# Substitutions in an antibody Fv against ThiS

The starting design is an antibody Fv modelled against the bacterial sulfur carrier protein ThiS. All structures and binding effects here are computed, not measured.

Target: MTTRLDSPLPQSPALDGEREIRLNGAPHRIPPSVGTLLQLVESVGCDPRAVAVEVNGAIVRRANLALTAVGAGDSVEIVRFVQGG

Starting design: VH: EVQLQESGPSLVKPSQTLSLTCSVTGDSSNLGFLSWIRKFPGNKLEYMGNIDYDGDTGYHPSLKSRISITRDTSKNQYYLQLNSVTTEDTATYYCASYFPFVWGAGTTVTVSS VL: DIVLTQSPATLSVTPGDSVSLSCRASQSVDNSVHWYQQKSHESPRLLIKYTSELASGIPSRFSGSGSGTDFTLSINSVETEDFGMYFCQQHSGDTTTFGGGTKLEIK

The predicted pose of the binder on its target:
């Protein structure tokens, strides 16, 4: 579901417009094209209908994913659940 | 803080329906989804299914024909029904949440004639 | 389903020893691997989430690492309260699955 860097050692400075968040406990760099939680969920290969998302300790419901910005320093958890029963 | 507690019968006869309740107490305003998990004799764990904050459900394919997960938001309770049980359904049944990551203590159900 | 194989099945140690418990996945998974401790007649207790993030209230002697198919829970200087069962769980596949467990027992 998510990408995690194994080593947090210093990297090259962030490229133009890139931001760093914590995603599922790991540093994660997001490009400027990823501005919303919906875009973040899709960028990591998840189906928005099959995840629950928490940002900075608060659930963001599915209807609000496209309306919620993701910014530098955010702590995001994306947890997949079983869909289609 | 969220606490989960399972309840229901400890003995069910084969071919009957197993019905369990998960009662949620504490601050559940941030609950993402609720899952049912069972542990068989021999310590094997099986994820049975889940229900999210919109009431949408998902079930393990092996159980899809006989499982139902529902909820009553006014009582803050979640329910598991498992139809047509056999002795192979003997297990300890847990509910668990995944915001926050919390499990109940489990309830043991024996299926026996 | 992604099969998680834990080894060893039983690990006998003396308090103060440092140990590593293995969880191997049948195919590559992302970092959505979690570790639990369960003592007799208790609920599973989350130790590590997302491979290496220590859960709230868990002592720093616990740590996790790994990627791909190989994941490890480490306990630095085992204490008497650490004996019990340890399970890994993955959330990367279509369904979540669990390892068969490692029993940590006193030598």

Numbering is sequential along each chain. Antibody residues carry a chain label, and unlabelled residues belong to the target.

Heavy-chain Phe33 and Phe99 rest on strand residues Ala52 and Val79, while acidic CDR-H2 residues pair with Arg61 and Arg62. Light-chain Lys49 and Tyr50 meet Glu77. Each candidate is built on and compared with the incumbent, the best design so far.

## Heavy-chain N50Y, light-chain D94F

Q: Heavy-chain Asn50 touches Phe81 and hydrogen-bonds to Val82's backbone; light-chain Asp94 grazes Val82. Do these substitutions impair binding?

A: Yes, predicted binding is severely impaired. The tyrosine keeps Phe81 but loses Val82, perhaps through bulk, although the phenylalanine gains a backbone bond with Gln83.

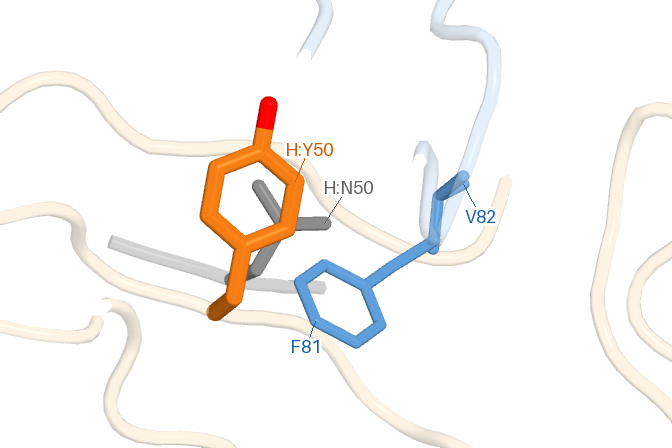
Heavy-chain N50Y beside Phe81 and Val82, with the old side chain gray, the new one orange and target residues blue. Dashes in these pictures mark polar contacts in a single prediction; the discussion ignores those that don't recur across predictions.

## Heavy-chain D54S, light-chain S32D

Q: Heavy-chain Asp54 forms salt bridges with Arg61 and Arg62; light-chain Ser32 brushes Asn24. Is this candidate going to bind worse?

A: Yes, worse in the model. Neutral serine cannot replace the salt bridges, a likely cost, and the new aspartate finds no lasting partner.

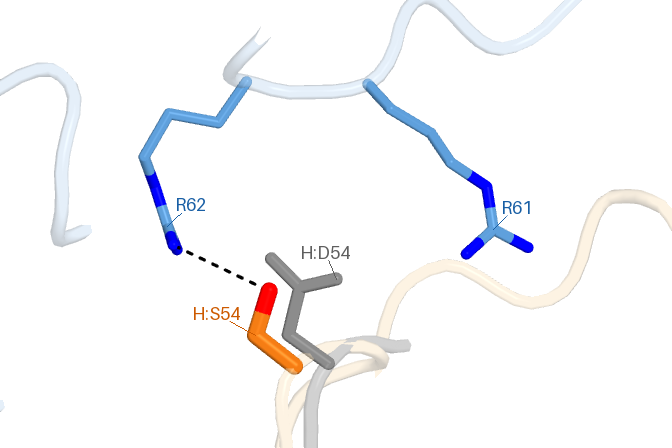
Heavy-chain D54S with Arg61 and Arg62.

## Heavy-chain N30I, light-chain D30S

Q: Heavy-chain Asn30 hydrogen-bonds to Glu54 and the backbone of Gly57 and Ile59; light-chain Asp30 has no regular contact. How would these substitutions change the interaction?

A: They would be expected to weaken it. Isoleucine only grazes Ile59, and probably misses the amide needed to bond with this loop.

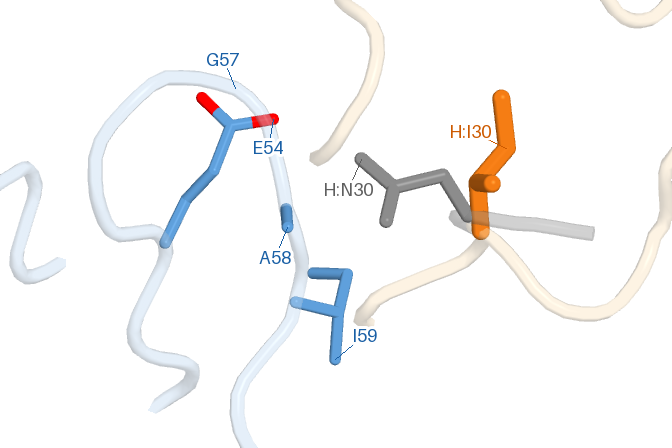
Heavy-chain N30I with Glu54, Gly57 and Ile59.

## Heavy-chain Y53F, light-chain D30S

Q: Heavy-chain Tyr53 lies against Ile59 and Arg61 and hydrogen-bonds to Arg62's backbone; light-chain Asp30 stays clear. Does this pair impair binding?

A: Yes, the prediction falls sharply. Phenylalanine retains only Arg61, suggesting that the tyrosine hydroxyl anchors the ring.

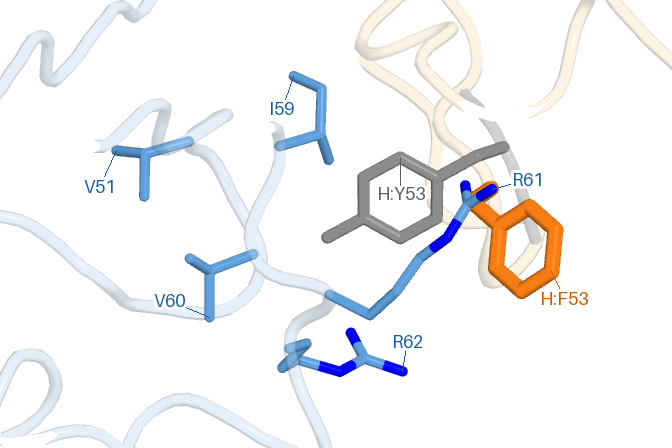
Heavy-chain Y53F with Ile59, Arg61 and Arg62.

## Heavy-chain D56V, light-chain D30S

Q: Heavy-chain Asp56 forms a salt bridge with Arg62; light-chain Asp30 has no partner. Is this candidate going to bind worse?

A: No, it is predicted to bind better and becomes the incumbent, carrying both substitutions forward. Valine merely brushes Arg49 and Arg62, but heavy-chain Tyr98 gains a hydrogen bond to Glu77 and contact with Val79. The lost bridge may be redundant, with other aspartates nearby. Neither substitution can be credited alone.

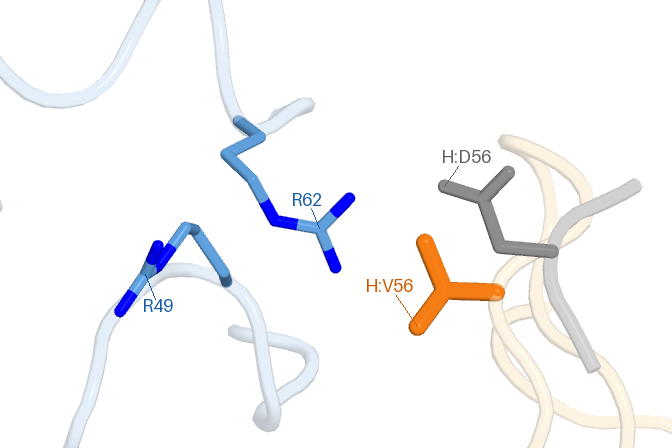
Heavy-chain D56V with Arg49 and Arg62.

## Light-chain Y50I and D94G

Q: Light-chain Tyr50 covers Asn24 and Gly25 and hydrogen-bonds to Glu77; light-chain Asp94 now shares a backbone bond with Gln83. How would these substitutions change the interaction?

A: They would greatly weaken it, by prediction. Both bonds disappear: isoleucine has no polar group, and glycine may loosen CDR-L3.

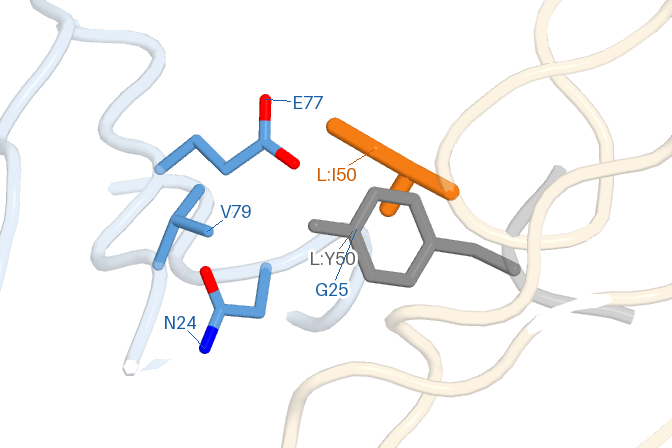
Light-chain Y50I with Asn24, Gly25 and Glu77.

## Heavy-chain F33S and Y53F

Q: Heavy-chain Phe33 contacts Ala52, Val79, Arg80 and Phe81; heavy-chain Tyr53 bonds to Arg62's backbone. Do these substitutions impair binding?

A: Yes, modelled binding is far weaker. Serine reaches only Phe81, probably leaving hydrophobic surface uncovered, and the Arg62 backbone bond is lost again.

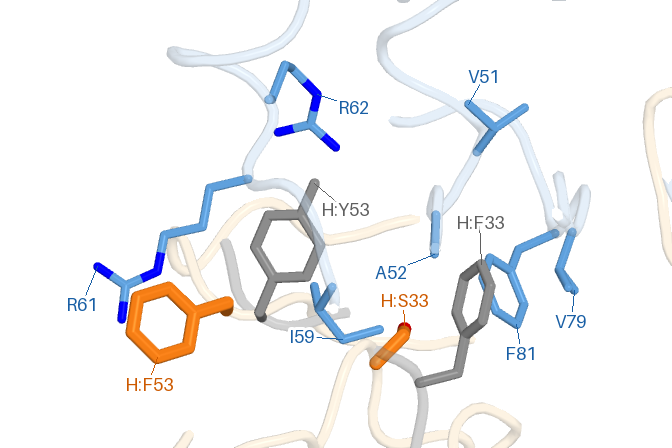
Heavy-chain F33S and Y53F with Ala52, Arg62, Val79 and Phe81.

## Heavy-chain D52Y, light-chain Y50H

Q: Heavy-chain Asp52 pairs with Arg62's charge; light-chain Tyr50 engages Asn24, Gly25 and Glu77. Is this candidate going to bind worse?

A: Yes, much worse in the prediction. Histidine preserves those light-chain contacts. The new tyrosine reaches Ala50 through Ala52 but gives up the salt bridge, the likelier cause.

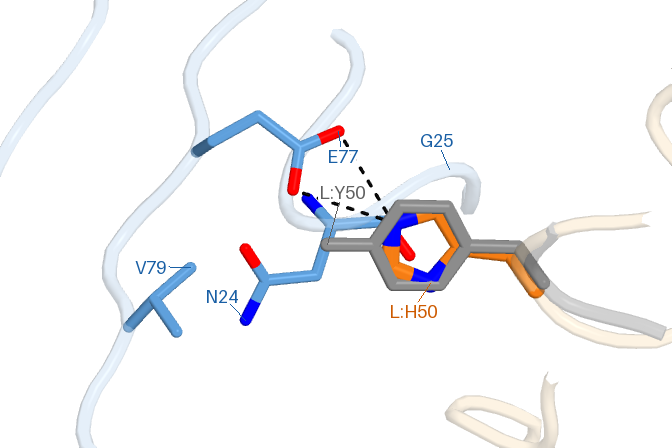
Light-chain Y50H with Asn24, Gly25 and Glu77.

## Heavy-chain G32N and G58S

Q: Heavy-chain Gly32 sits lightly against Ala52 and Ile59, and heavy-chain Gly58 against Val82. How would these substitutions change the interaction?

A: They would weaken the modelled interaction considerably. The asparagine meets Ile59, the pose moves, and heavy-chain Asn30 loses its bonds to Glu54 and Gly57. There may be little room for added side chains.

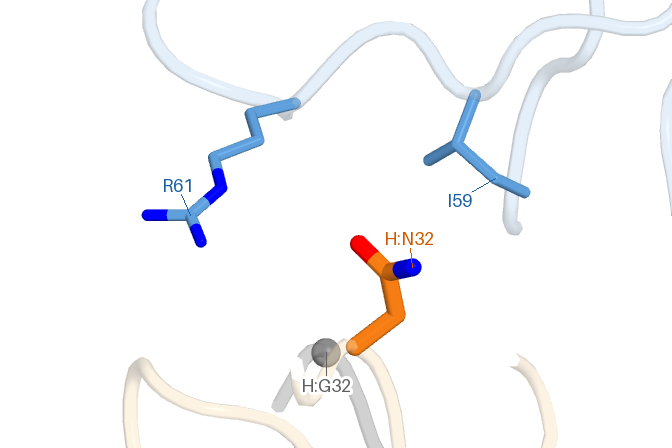
Heavy-chain G32N with Ile59 and Arg61, the old binder overlaid on the new pose.

## Heavy-chain F33D and D52S

Q: Heavy-chain Phe33 covers the Ala52, Val79 and Phe81 patch; heavy-chain Asp52 bridges to Arg62. Does this pair impair binding?

A: Yes, predicted binding drops steeply. Both replacements scarcely reach the target. Aspartate probably suits the nonpolar patch poorly, and serine offers arginine no countercharge.

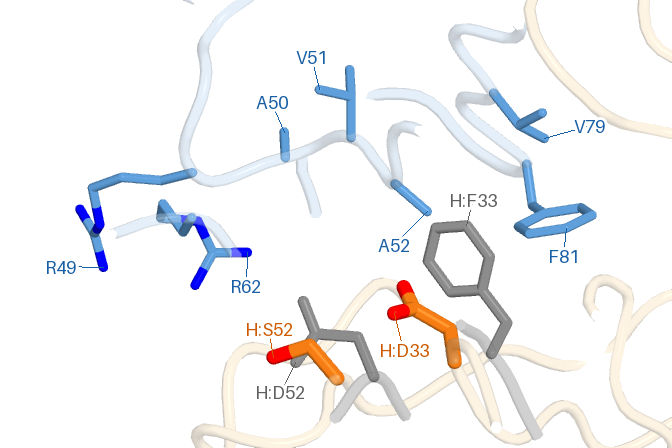
Heavy-chain F33D and D52S with Ala52, Arg62, Val79 and Phe81.

## Heavy-chain G32F and Y53F

Q: Heavy-chain Gly32 skims Ala52 and Ile59; heavy-chain Tyr53 contacts Ile59, Arg61 and Arg62. Is this candidate going to bind worse?

A: Yes, it is expected to bind far worse. Its placement is too uncertain to read contacts, though crowding and the missing hydroxyl are plausible causes.

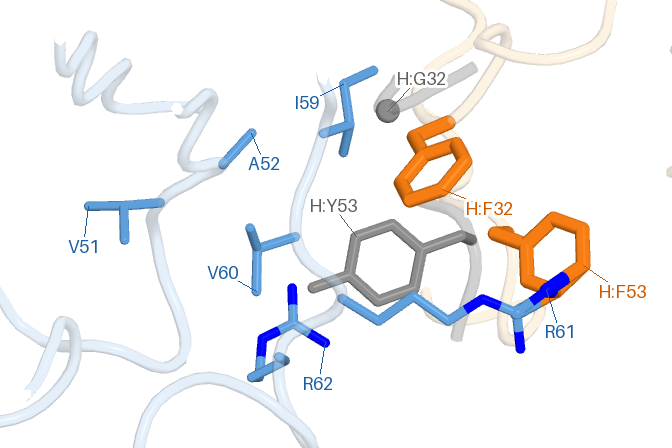
Heavy-chain Y53F and G32F with Ala52, Ile59 and Arg62.

## Heavy-chain Y53P, light-chain T95S

Q: Heavy-chain Tyr53 spans Ile59, Arg61 and Arg62; light-chain Thr95 brushes Phe81 and Val82. How would these substitutions change the interaction?

A: They would weaken it greatly in the model. Proline keeps only Arg61, and serine makes no lasting contact. Proline lacks the hydroxyl and may also distort CDR-H2.

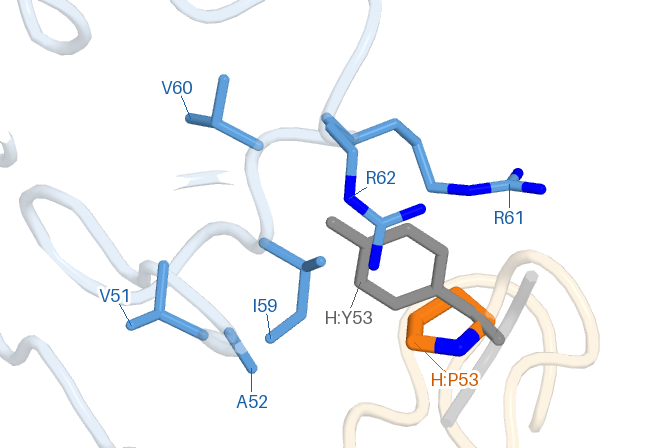
Heavy-chain Y53P with Ile59, Arg61 and Arg62.

## Heavy-chain S29A, light-chain D94W

Q: Heavy-chain Ser29 grazes Ile59; light-chain Asp94 lies against Gln83, bonded backbone to backbone. Do these substitutions impair binding?

A: Yes, the predicted loss is large. Tryptophan loses the Gln83 bond, and alanine loses touch with Ile59. Neighbouring heavy-chain Asn30 also releases Glu54 and Gly57, so either site could contribute.

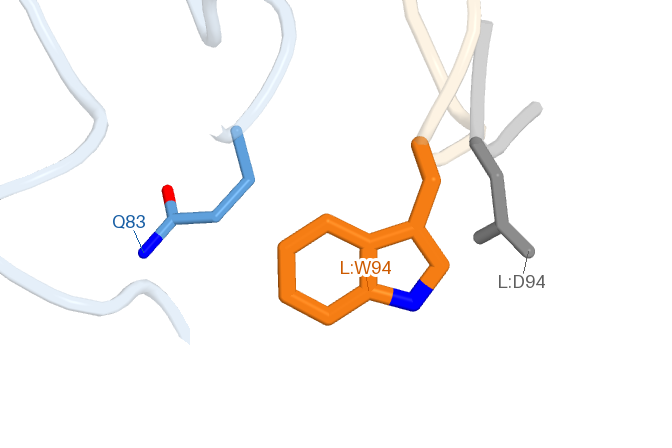
Light-chain D94W with Gln83.

## Heavy-chain Y53L and Y98R

Q: Heavy-chain Tyr53 bonds to Arg62's backbone; heavy-chain Tyr98 bonds to Glu77 and touches Val79 and Phe81. Is this candidate going to bind worse?

A: Yes, it is predicted to bind worse. Leucine keeps Ile59 and Arg61 but loses the backbone bond. Arginine forms a salt bridge with Glu77 and retains Val79, which may cushion the loss.

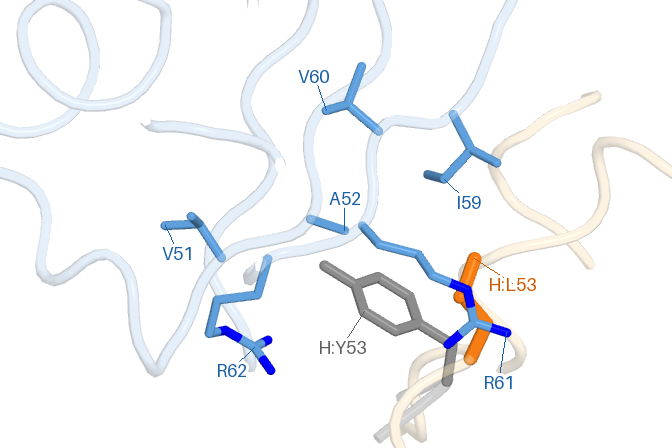
Heavy-chain Y53L with Ile59, Arg61 and Arg62.

## Heavy-chain Y98N, light-chain D94L

Q: Heavy-chain Tyr98 engages Glu77, Val79 and Phe81; light-chain Asp94 holds Gln83. How would these substitutions change the interaction?

A: They would be expected to weaken it severely. Asparagine seems too short to reach the strand, leucine loses Gln83, and the antibody settles into a different position.

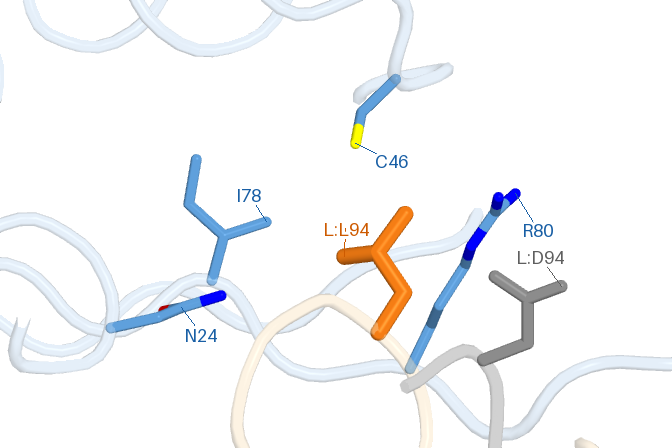
Light-chain D94L with Asn24, Ile78 and Arg80, the old binder overlaid on the new pose.

## Heavy-chain Y59A and F99S

Q: Heavy-chain Tyr59 skims Val82 and Gln83; heavy-chain Phe99 presses on Ala52, Val53, Glu54, Glu77 and Val79. Do these substitutions impair binding?

A: No, they improve predicted binding, and both pass into the new incumbent. Serine hydrogen-bonds to Glu54 in place of heavy-chain Asn30, while heavy-chain Tyr98 gains Ala52 and Ile59. A small polar residue may suit this acidic spot and make room for its neighbour. The alanine's contacts stay faint, but its contribution cannot be separated.

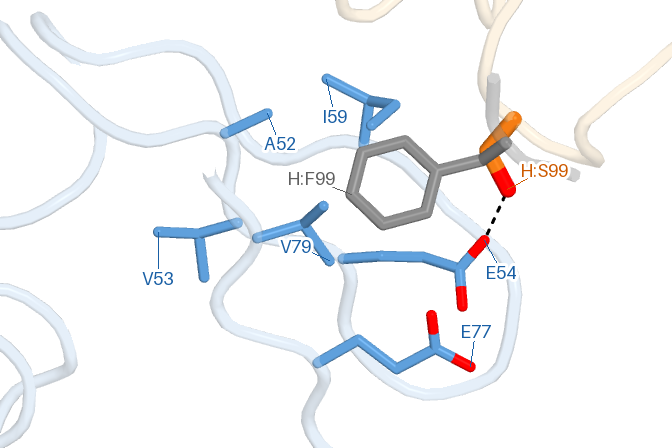
Heavy-chain F99S with Ala52, Glu54, Ile59 and Glu77.

## Heavy-chain Y98T, light-chain G93L

Q: Heavy-chain Tyr98 now covers Ala52, Ile59 and Val79 and bonds to Glu77; light-chain Gly93 grazes Met1. Is this candidate going to bind worse?

A: Yes, far worse in the model. Threonine only brushes Glu54, probably lacking reach. Leucine finds Val44, Ile78 and Arg80, but light-chain Lys49 loses its Glu77 salt bridge.

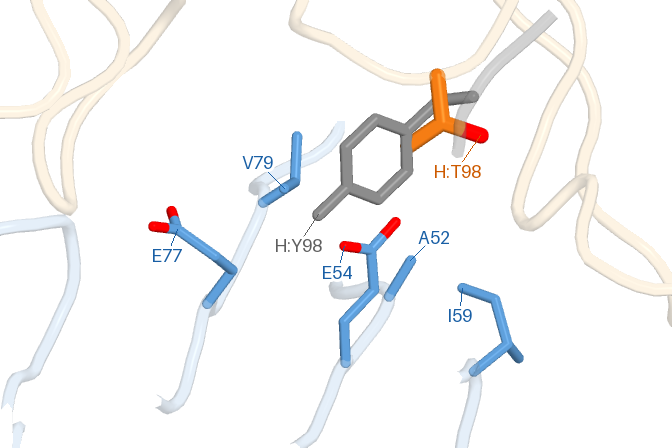
Heavy-chain Y98T with Ala52, Ile59, Glu77 and Val79.

## Heavy-chain N50D, light-chain S32T

Q: Heavy-chain Asn50 now only skims Phe81 and Val82, and light-chain Ser32 skims Asn24. How would these substitutions change the interaction?

A: They likely wouldn't change the predicted interaction, so the incumbent stays. Both replacements keep the same faint contacts, presumably because their sizes are similar.

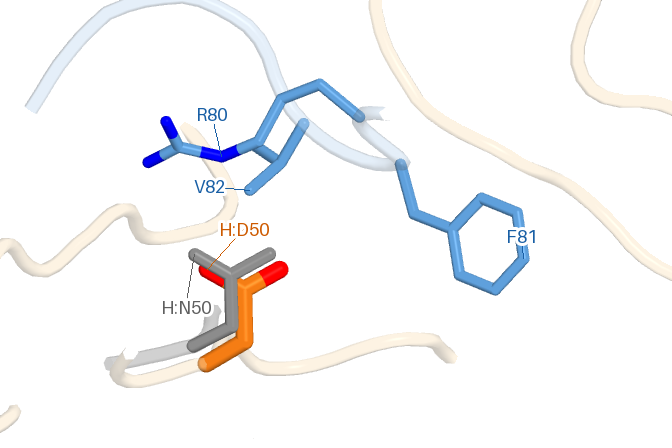
Heavy-chain N50D with Phe81 and Val82.

## The final design

The best design carries heavy-chain D56V, Y59A and F99S and light-chain D30S. It is predicted to bind far better than the start, with a confidently modelled interface.

Final design: VH: EVQLQESGPSLVKPSQTLSLTCSVTGDSSNLGFLSWIRKFPGNKLEYMGNIDYDGVTGAHPSLKSRISITRDTSKNQYYLQLNSVTTEDTATYYCASYSPFVWGAGTTVTVSS VL: DIVLTQSPATLSVTPGDSVSLSCRASQSVSNSVHWYQQKSHESPRLLIKYTSELASGIPSRFSGSGSGTDFTLSINSVETEDFGMYFCQQHSGDTTTFGGGTKLEIK

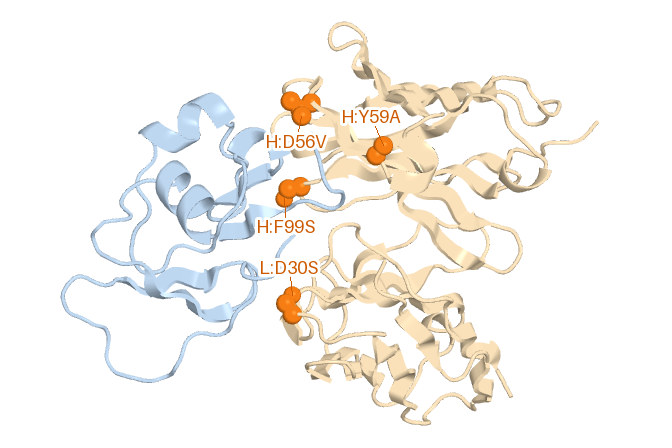
The final complex, with the target pale blue, the binder pale orange and side chains that differ from the start as orange spheres.

## What ThiS wants from a binder

Because substitutions came in pairs, preferences at single positions are inferences. The predictions favor aromatic cover for Ala52, Ile59, Val79 and Phe81, supplied by heavy-chain Phe33 and Tyr98, with a small polar heavy-chain Ser99 facing Glu54.

Around Arg62 they favor acidic heavy-chain Asp52 and Asp54 and the hydroxyl of heavy-chain Tyr53, while heavy-chain position 56 needs no charge. Heavy-chain Asn30 supplies an amide for the Gly57 to Ile59 backbone. Glu77 is met by heavy-chain Tyr98 and light-chain Lys49 and Tyr50, and light-chain Asp94 holds Gln83's backbone.

The predictions argue against shrinking heavy-chain Phe33 or Tyr98, removing the heavy-chain Tyr53 hydroxyl, enlarging heavy-chain Gly32, or putting glycine or large hydrophobic residues at light-chain position 94.